Mutating a nanobody against a HigA family antidote protein

The starting design is a 115-residue nanobody that sits with all three CDR loops against a largely helical surface of its target, a HigA family addiction module antidote protein from Advenella. All structures and effects on binding described here are predicted by computation, and none has been measured.

Target sequence: MMKNHPHPGELLKANIIETSGVYVTEAAARLGVSRTTLSRLLNGRIGVSPDMALRLEKAGLSNARFWMDLQTNYELSKVDLKNLNHVRSLISK

Starting design: QLQLVESGGGLVQAGGSMRLSCAASRNIINDEMGWHRQAPGKQRELVAKIFLAAPNYADSVKGRFTISRDNTKNTVYLQMNSLKVEDTAVYYCAAKDLVSLTWYWGQGTQVTVSS

This is the structural model for those sequences.
């Protein structure tokens, strides 16, 4: 089993969310995205895209590579390796 | 790899204030930084943590302690006000690398609050 990597949206929620809807709406405006898109990201319904990662970097929240690394680890951690037991090597010994 | 060195601990009277510092051996912008404490005979417990600009505190210290960071100095601080005897513990600086989920710990600094 891969490590259980958290969804990047949880880290963003801690840094963006004051629980009022006005705060989320203002953050979305500053990022140039819809409130619905930001809300879905913060609740783990969508992942961090390269476009969003660059917006987060421009907004001063670390760098885009950090967010893409978190998203990559999350996505890989969700794959059940038992579903891949039939995969055979494409290369010789 | 990351080394953390705490400083600023010591003896203080109840009601007093103290500031702890934690120097990191590299840039910590992508780390979740925190302070934990362990009183004799008790388990280590989270006191405060911060990622970027978002702090979080244990209920027992809310309103009395403030965590902050200076990324230009790779340093994290814990300002402790209105200290109580029950705040007596060894305080540990901690870092969690959010990509690898690896933890790094300092050696700790003793804080003793006398009545």
């Amino acid at each position: 089993m891969m490590k259980n990597h958290p969804h990047p949206g949880e880290l963003l929620k801690a840094n963006i969310i004051e629980t009022s809807g006005v705060y989320v709406t203002e953050a979305a405006a500053r990022l140039g995205v819809s409130r619905t898109t930001l809300s879905r990201l913060l609740n783990g319904r969508i992942g961090v895209s390269p476009d969003m990662a660059l917006r987060l970097e421009k907004a001063g929240l670390s760098n885009a590579r950090f967010w893409m690394d978190l998203q990559t680890n999350y996505e890989l951690s969700k794959v059940d390796l038992k579903n891949l037991n039939h995969v055979r090597s494409l290369i010789s010994k | 790899q990351l080394q953390l060195v705490e400083s600023g601990g010591g003896l203080v009277q109840a009601g007093g204030s103290m500031r702890l510092s934690c120097a990191a051996s590299r840039n910590i912008i992508n780390d979740e930084m925190g302070w934990h404490r362990q009183a004799p005979g008790k388990q280590r417990e989270l006191v405060a943590k911060i990622f970027l600009a978002a702090p979080n505190y244990a209920d027992s210290v809310k309103g009395r302690f403030t965590i902050s960071r200076d990324n230009t100095k790779n340093t994290v601080y814990l300002q402790m006000n209105s200290l109580k005897v029950e705040d007596t513990a060894v305080y540990y600086c901690a870092a969690k690398d959010l990509v690898s989920l690896t933890w790094y710990w300092g050696q700790g600094t003793q804080v003793t609050v006398s009545s």

Numbering is sequential along each chain and follows no antibody scheme. In CDR1, Asn30 hydrogen-bonds to target Ser62 and rests on target Phe66. In CDR2, Phe51 lies against target Leu11 and Phe66, Leu52 against target Asn15 and Leu61, and Ala54 against target Ala14 and Asn15. Binder Ala53 and Ala54 also form backbone hydrogen bonds with that asparagine.

In CDR3, Leu98 meets target Leu11 and Phe66, while Val99 contacts target Phe66 and Asp69 and makes a backbone hydrogen bond with target Asn73. Binder Ser100 has a backbone hydrogen bond with target Lys3, and binder Leu101 leans on target Lys3 and His5. Each round mutates the working design, meaning the best one so far.

1. Q: What happens with Leu52Thr and Ala53His together? A: The modelled interface deteriorates, so the starting design stays. Leu52 lies against target Asn15 and Leu61, and Ala53 has a backbone hydrogen bond with Asn15, but the variant cannot be placed reliably. Threonine offers less nonpolar surface and histidine needs more room, so either could be responsible.

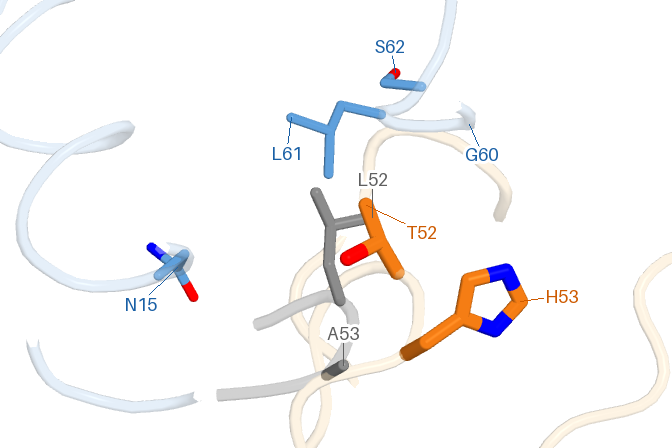
Leu52Thr and Ala53His near target Asn15, Leu61 and Ser62, with old side chains gray, new ones orange and target residues blue. Only one of the repeated predictions is pictured each time, with dashes for its possible hydrogen bonds; the text goes by what most predictions agree on, which may be fewer bonds.

2. Q: How does the design respond to Asn30Glu with Leu101His? A: The pair is predicted to be damaging and is dropped. No dependable model shows whether Asn30's bond to target Ser62, or Leu101's contacts with target Lys3 and His5, are replaced. Glutamate is longer than asparagine and lacks its side-chain hydrogen-bond donor, while histidine is more polar than leucine, and both differences may matter.

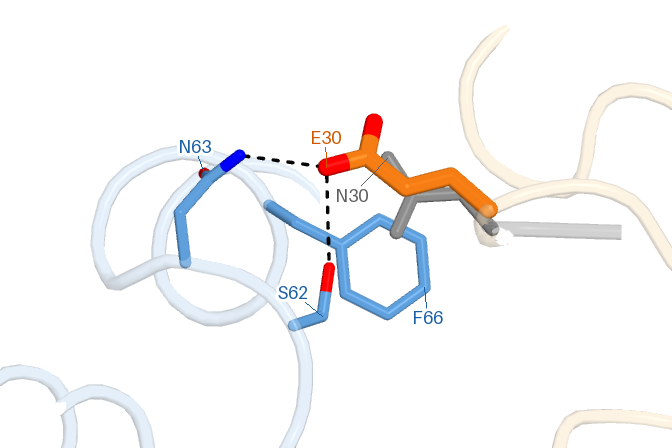
Asn30Glu beside target Ser62, Asn63 and Phe66.

3. Q: What does Trp103Thr do in CDR3? A: It is predicted to be advantageous and enters the working design. Neither the large tryptophan nor the small, polar threonine keeps a steady contact with the target, so contacts do not explain the gain. An indirect effect on the loop's shape is one possibility.

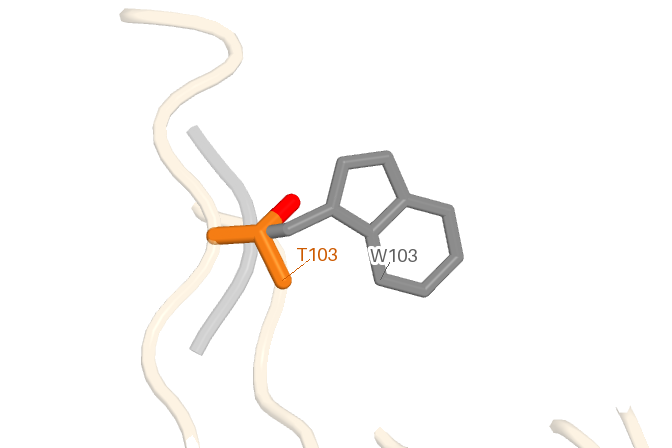
Trp103Thr, with no target residue close enough to draw.

4. Q: What follows from Leu101Asp alone? A: The modelled interaction gets weaker, and leucine stays. Leu101 rests against target Lys3 and His5, whereas aspartate only grazes target Lys3 and Asn4. An acid near a lysine could form a salt bridge, but none appears, so the shorter side chain seems to give up packing without compensation.

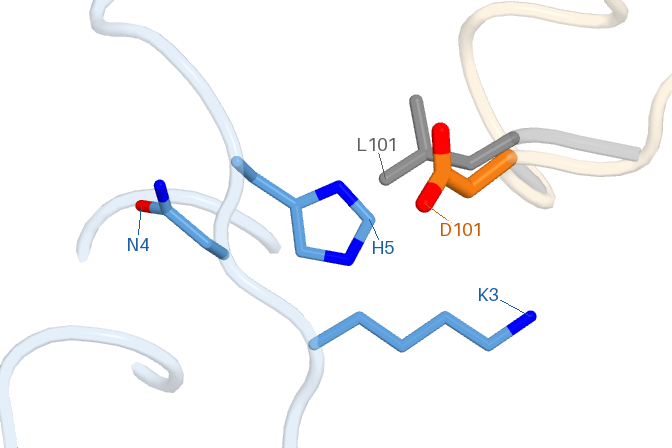
Leu101Asp with target Lys3, Asn4 and His5.

5. Q: How do Pro55Arg and Leu98Val fare? A: They are predicted to destabilize the complex severely, and neither is kept. In the working design Pro55 just brushes target Thr19 and Leu98 covers target Leu11 and Phe66, but the variant's placement is uncertain. Valine may be too short for that hydrophobic patch, or losing the rigid proline may loosen CDR2.

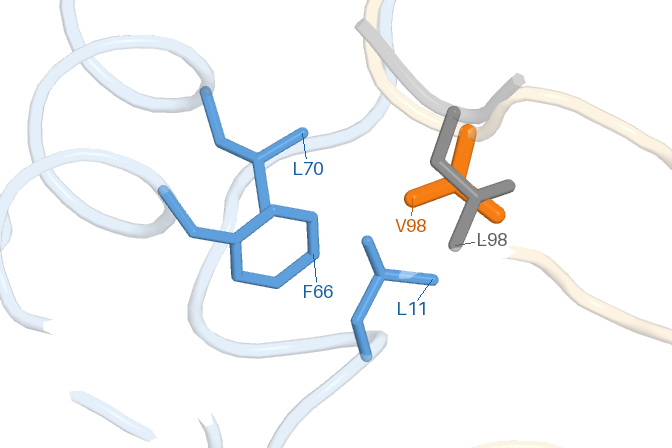
Leu98Val near target Leu11, Phe66 and Leu70.

6. Q: What is the effect of Ala53Asp with Ala54Lys? A: The variant is inferior by the score and is set aside. Both alanines make backbone hydrogen bonds with target Asn15, and both bonds disappear. Asp53 finds no lasting partner, and Lys54 retains only target Thr19 from alanine's packing against Ala14, Asn15 and Thr19. Although binder Leu52 gains contact with target Ser62, the larger, charged side chains probably keep the loop from settling closely.

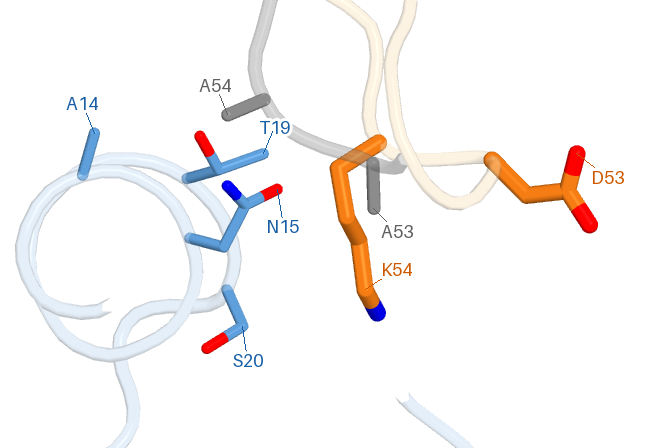
Ala53Asp and Ala54Lys alongside target Ala14, Asn15 and Thr19.

7. Q: What about Leu52Asn by itself? A: The modelled interface deteriorates sharply, so Leu52 remains. Leucine presses against target Asn15, while asparagine makes only glancing contact with target Asn15, Leu61 and Ser62. The two side chains are similar in size, which suggests that this position needs nonpolar surface. An amide is costly to remove from water unless it finds hydrogen-bond partners.

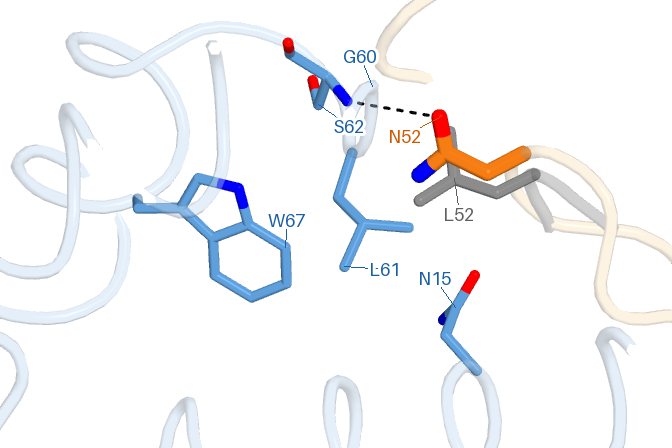
Leu52Asn among target Asn15, Leu61, Ser62 and Trp67.

8. Q: Where do Leu52Ile and Leu101Asp lead? A: The modelled interaction gets weaker, and both are discarded. Ile52 keeps leucine's contact with target Asn15 and adds target Leu61. Asp101, however, exchanges packing against target Lys3 and His5 for a faint touch on Lys3. Leu101Asp is unfavorable alone in round 4 and could account for this result, leaving isoleucine's own effect unclear.

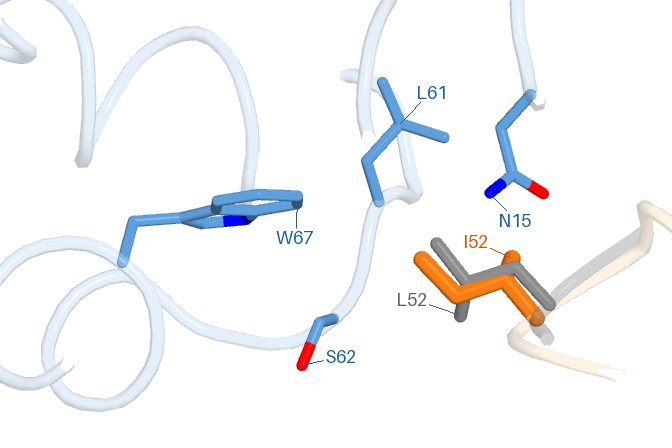
Leu52Ile with target Asn15, Leu61, Ser62 and Trp67.

9. Q: What comes of pairing Pro55Thr with Leu98Pro? A: The combination is predicted to be damaging and is not adopted. Thr55 skims target Thr19 as proline does. Pro98 holds on to target Phe66 but loses target Leu11, while binder Val99 gains a backbone hydrogen bond with target His5 and contact with target Leu70. The lost Leu11 contact may outweigh these gains, although removing one proline and adding another could also reshape both loops.

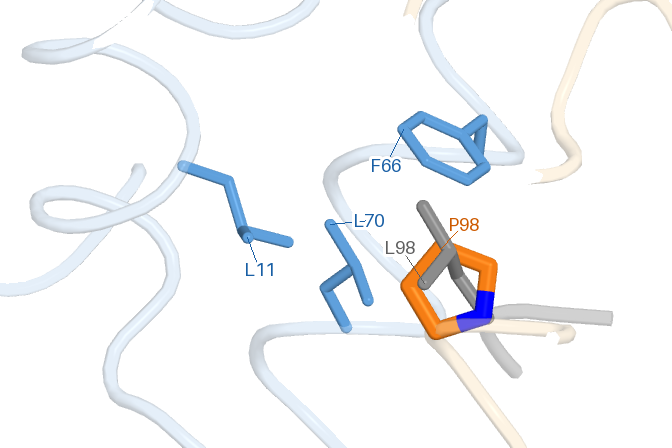
Leu98Pro beside target Leu11, Phe66 and Leu70.

10. Q: How does Phe51Arg with Leu98Met compare? A: The modelled interface improves, and both mutations join the working design. Arg51 gives up phenylalanine's contact with target Phe66 but still lies on target Leu11 and keeps a backbone hydrogen bond with target Asn15. Met98, flexible and hydrophobic, covers target Leu11 and Phe66 as leucine does. Binder Leu52 now also reaches target Leu11 and Trp67, suggesting that CDR2 seats more snugly, though neither mutation can be credited alone.

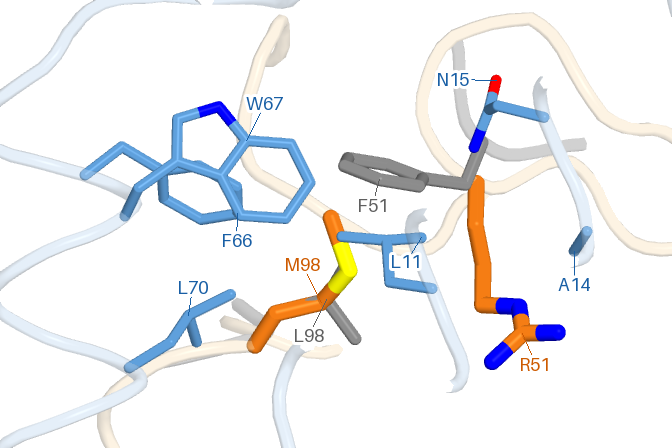
Phe51Arg and Leu98Met near target Leu11, Asn15, Phe66 and Trp67.

11. Q: What do Leu52Phe and Pro55Thr do together? A: They are predicted to destabilize the complex greatly, so the working design stands. Leu52 sits among target Leu11, Asn15, Phe66 and Trp67, and Pro55 lightly touches target Thr19. The variant has no trustworthy arrangement on the target, so contacts cannot tell whether the larger ring or the loss of proline is at fault.

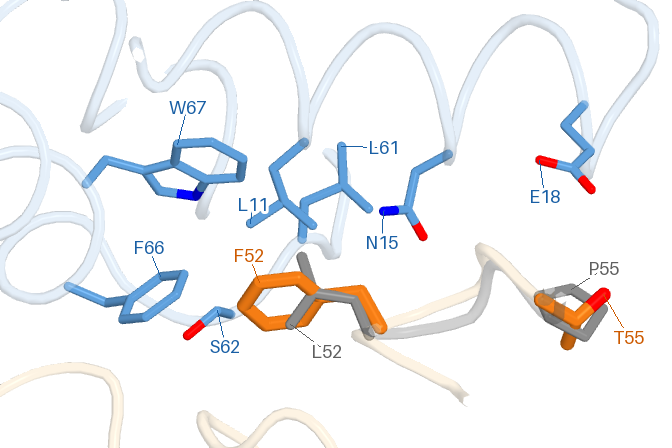
Leu52Phe and Pro55Thr laid onto the earlier design's pose, near target Leu11, Asn15, Phe66 and Trp67.

12. Q: What results from Asp31Tyr with Leu52Phe? A: This pair is predicted to stabilize the complex and is carried forward. Phe52 keeps leucine's contacts with target Leu11, Asn15, Phe66 and Trp67 and adds target Ser62, so its ring plausibly fills this partly aromatic site better. Binder position 31 has no steady contact before or after, though tyrosine could help indirectly. The contrast with round 11 casts suspicion on Pro55Thr without isolating it.

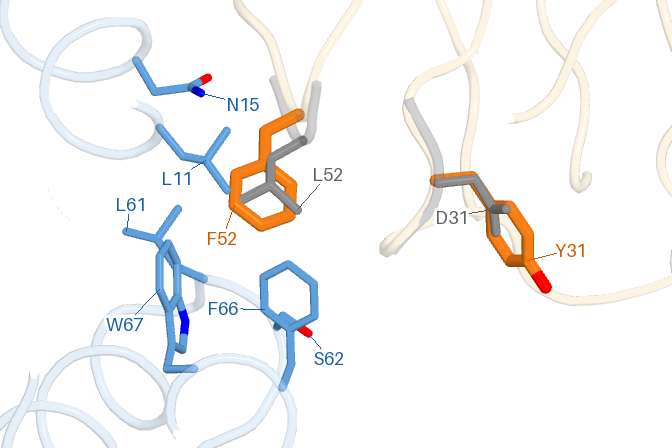
Leu52Phe and Asp31Tyr with target Leu11, Asn15, Ser62, Phe66 and Trp67.

13. Q: How do Asn30Val and Ala54Ser affect the design? A: The modelled interaction gets much weaker, and neither is retained. The new contacts cannot be read with confidence. Valine's side chain cannot reproduce Asn30's hydrogen bond to target Ser62, and serine adds a hydroxyl where Ala54 fits against target Ala14 and Asn15. Either change might explain the loss.

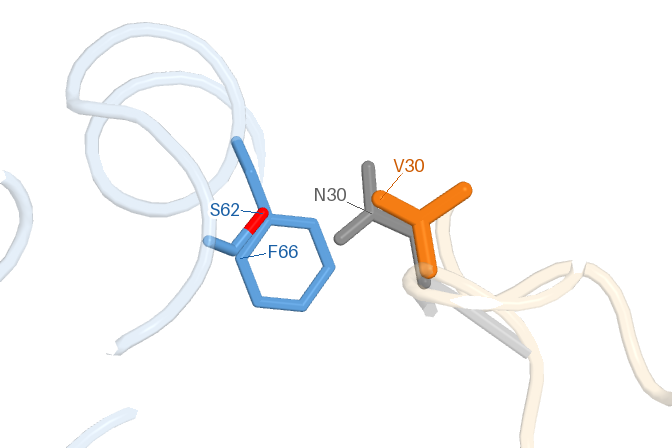
Asn30Val overlaid on the earlier design's pose, beside target Ser62 and Phe66.

14. Q: What is the outcome of Phe52Asn with Val99Ile? A: The variant is far inferior by the score and is rejected. It finds no reliable position on the target. Asparagine removes the ring lying against target Leu11, Phe66 and Trp67, and round 7 makes it a likely cause. Isoleucine adds bulk where Val99 meets target Phe66 and Asp69, but its share is unknown.

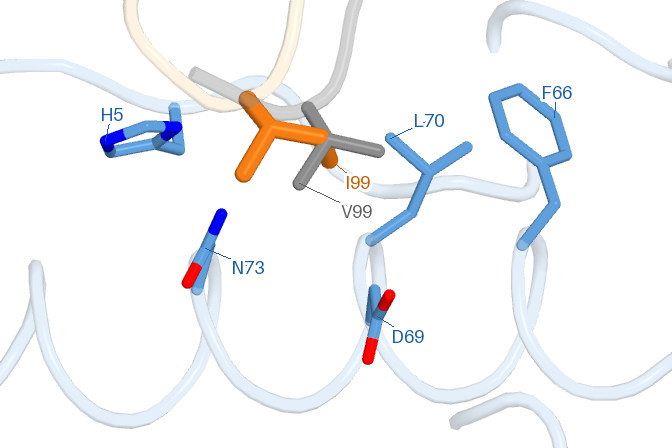
Val99Ile placed on the earlier design's pose, near target Phe66, Asp69 and Asn73.

15. Q: What happens with Arg51Phe and Pro55Thr? A: The modelled interface deteriorates markedly, so arginine and proline stay. In the working design, Arg51 now forms a salt bridge with target Glu10. Phenylalanine contacts target Asn15 and Phe66 but loses that bridge, the packing on target Leu11 and the backbone bond with Asn15. Binder Phe52 also loses target Leu11, and Thr55 lacks proline's light touch on target Thr19, while binder Leu101 gains target Pro6. These changes argue for arginine, although Pro55Thr may share the blame.

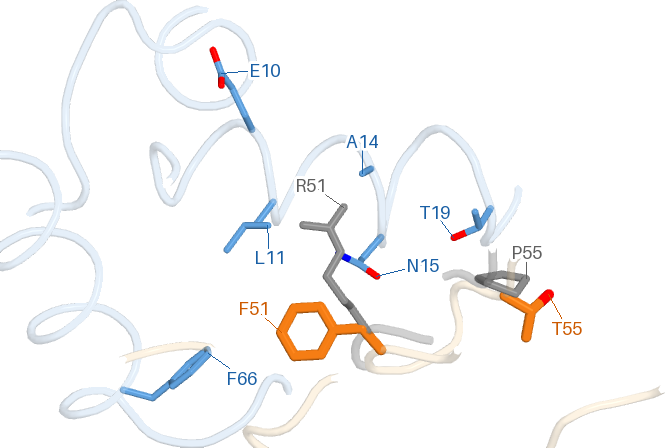
Arg51Phe and Pro55Thr with target Glu10, Leu11, Asn15, Thr19 and Phe66.

16. Q: How does Asn30Arg with Leu101Gln turn out? A: It is predicted to be highly damaging and is left behind. Asn30 bonds to target Ser62 and rests on target Phe66, and Leu101 lies against target His5, but no convincing complex emerges for the variant. Arginine may be too long for asparagine's place, and glutamine may be too polar to pack like leucine.

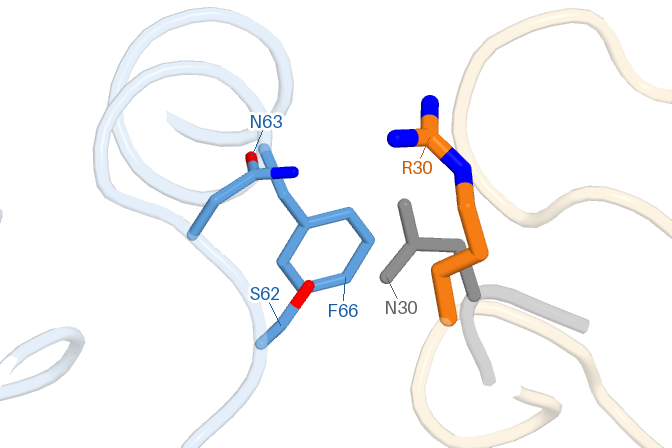
Asn30Arg near target Ser62, Asn63 and Phe66.

17. Q: What do Phe52Gln and Ala53Gly bring? A: The modelled interaction gets far weaker, and the working design is unchanged. With the variant's placement in doubt, the explanation rests on chemistry. Glutamine puts a polar amide where Phe52 meets target Leu11, Phe66 and Trp67, and glycine may loosen the backbone that bonds with target Asn15.

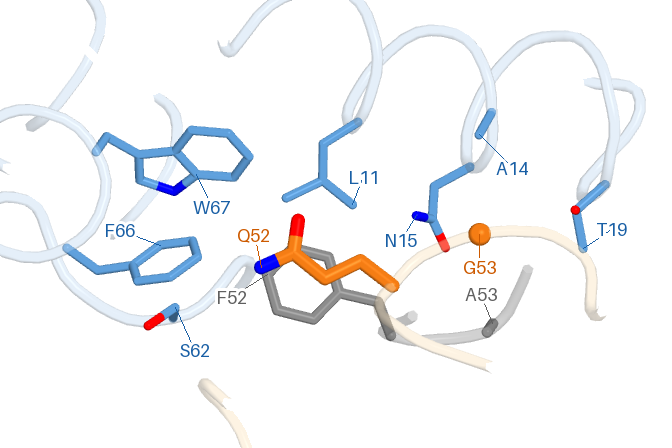
Phe52Gln and Ala53Gly superimposed on the earlier design's pose, with target Leu11, Asn15, Phe66 and Trp67.

18. Q: What does Ala54Phe do on its own? A: It is predicted to destabilize the complex strongly, so alanine is kept. Ala54 tucks against target Ala14 and Asn15, with a backbone hydrogen bond to the latter. The variant cannot be positioned with confidence, but a likely reason for the loss is that a ring has no room so near the target helix.

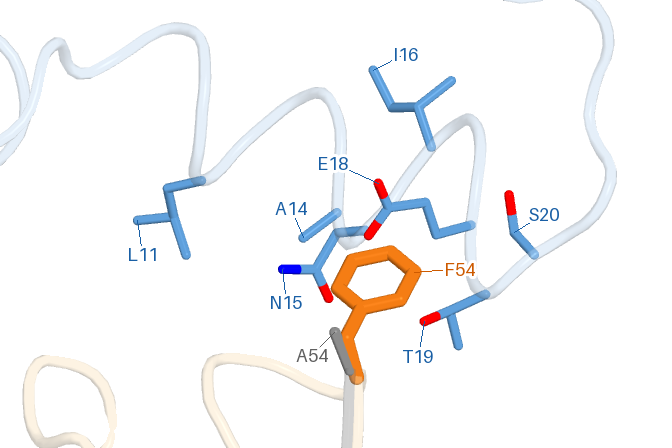
Ala54Phe laid onto the earlier design's pose, beside target Ala14, Asn15, Glu18 and Thr19.

The best design overall comes from round 12 and carries Asp31Tyr, Phe51Arg, Leu52Phe, Leu98Met and Trp103Thr. It is far superior to the start by the score, although its interface is predicted with only moderate confidence.

Final design: QLQLVESGGGLVQAGGSMRLSCAASRNIINYEMGWHRQAPGKQRELVAKIRFAAPNYADSVKGRFTISRDNTKNTVYLQMNSLKVEDTAVYYCAAKDMVSLTTYWGQGTQVTVSS

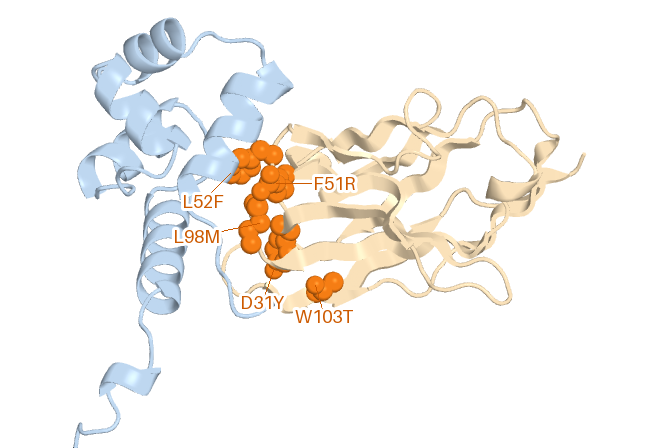
The whole final complex, with the target pale blue, the binder pale orange and side chains that differ from the start as orange spheres.

The predictions favor a binder that covers the hydrophobic patch of target Leu11, Phe66 and Trp67. Binder position 52 suits a large nonpolar side chain, phenylalanine in the best design, and position 98 suits methionine or leucine, which reach both target Leu11 and Phe66. Binder Val99 and Leu101 extend the packing to target Asp69 and His5, and Val99 adds a backbone bond with target Asn73.

Around that patch, the favored polar contacts are binder Arg51 with target Glu10, binder Asn30 with target Ser62, and backbone bonds from binder positions 51, 53 and 54 to target Asn15. Small alanines at 53 and 54 appear to allow this close approach. Binder Thr103 is favored too, without a steady contact.

The clearest things to avoid in the binder, each seen alone, are a polar amide at 52, a bulky ring at 54 and aspartate at 101. Replacing binder Asn30, Ala53 or Pro55, or shortening the side chain at 98, also fares poorly in the predictions, though always alongside another mutation, so those warnings are less certain.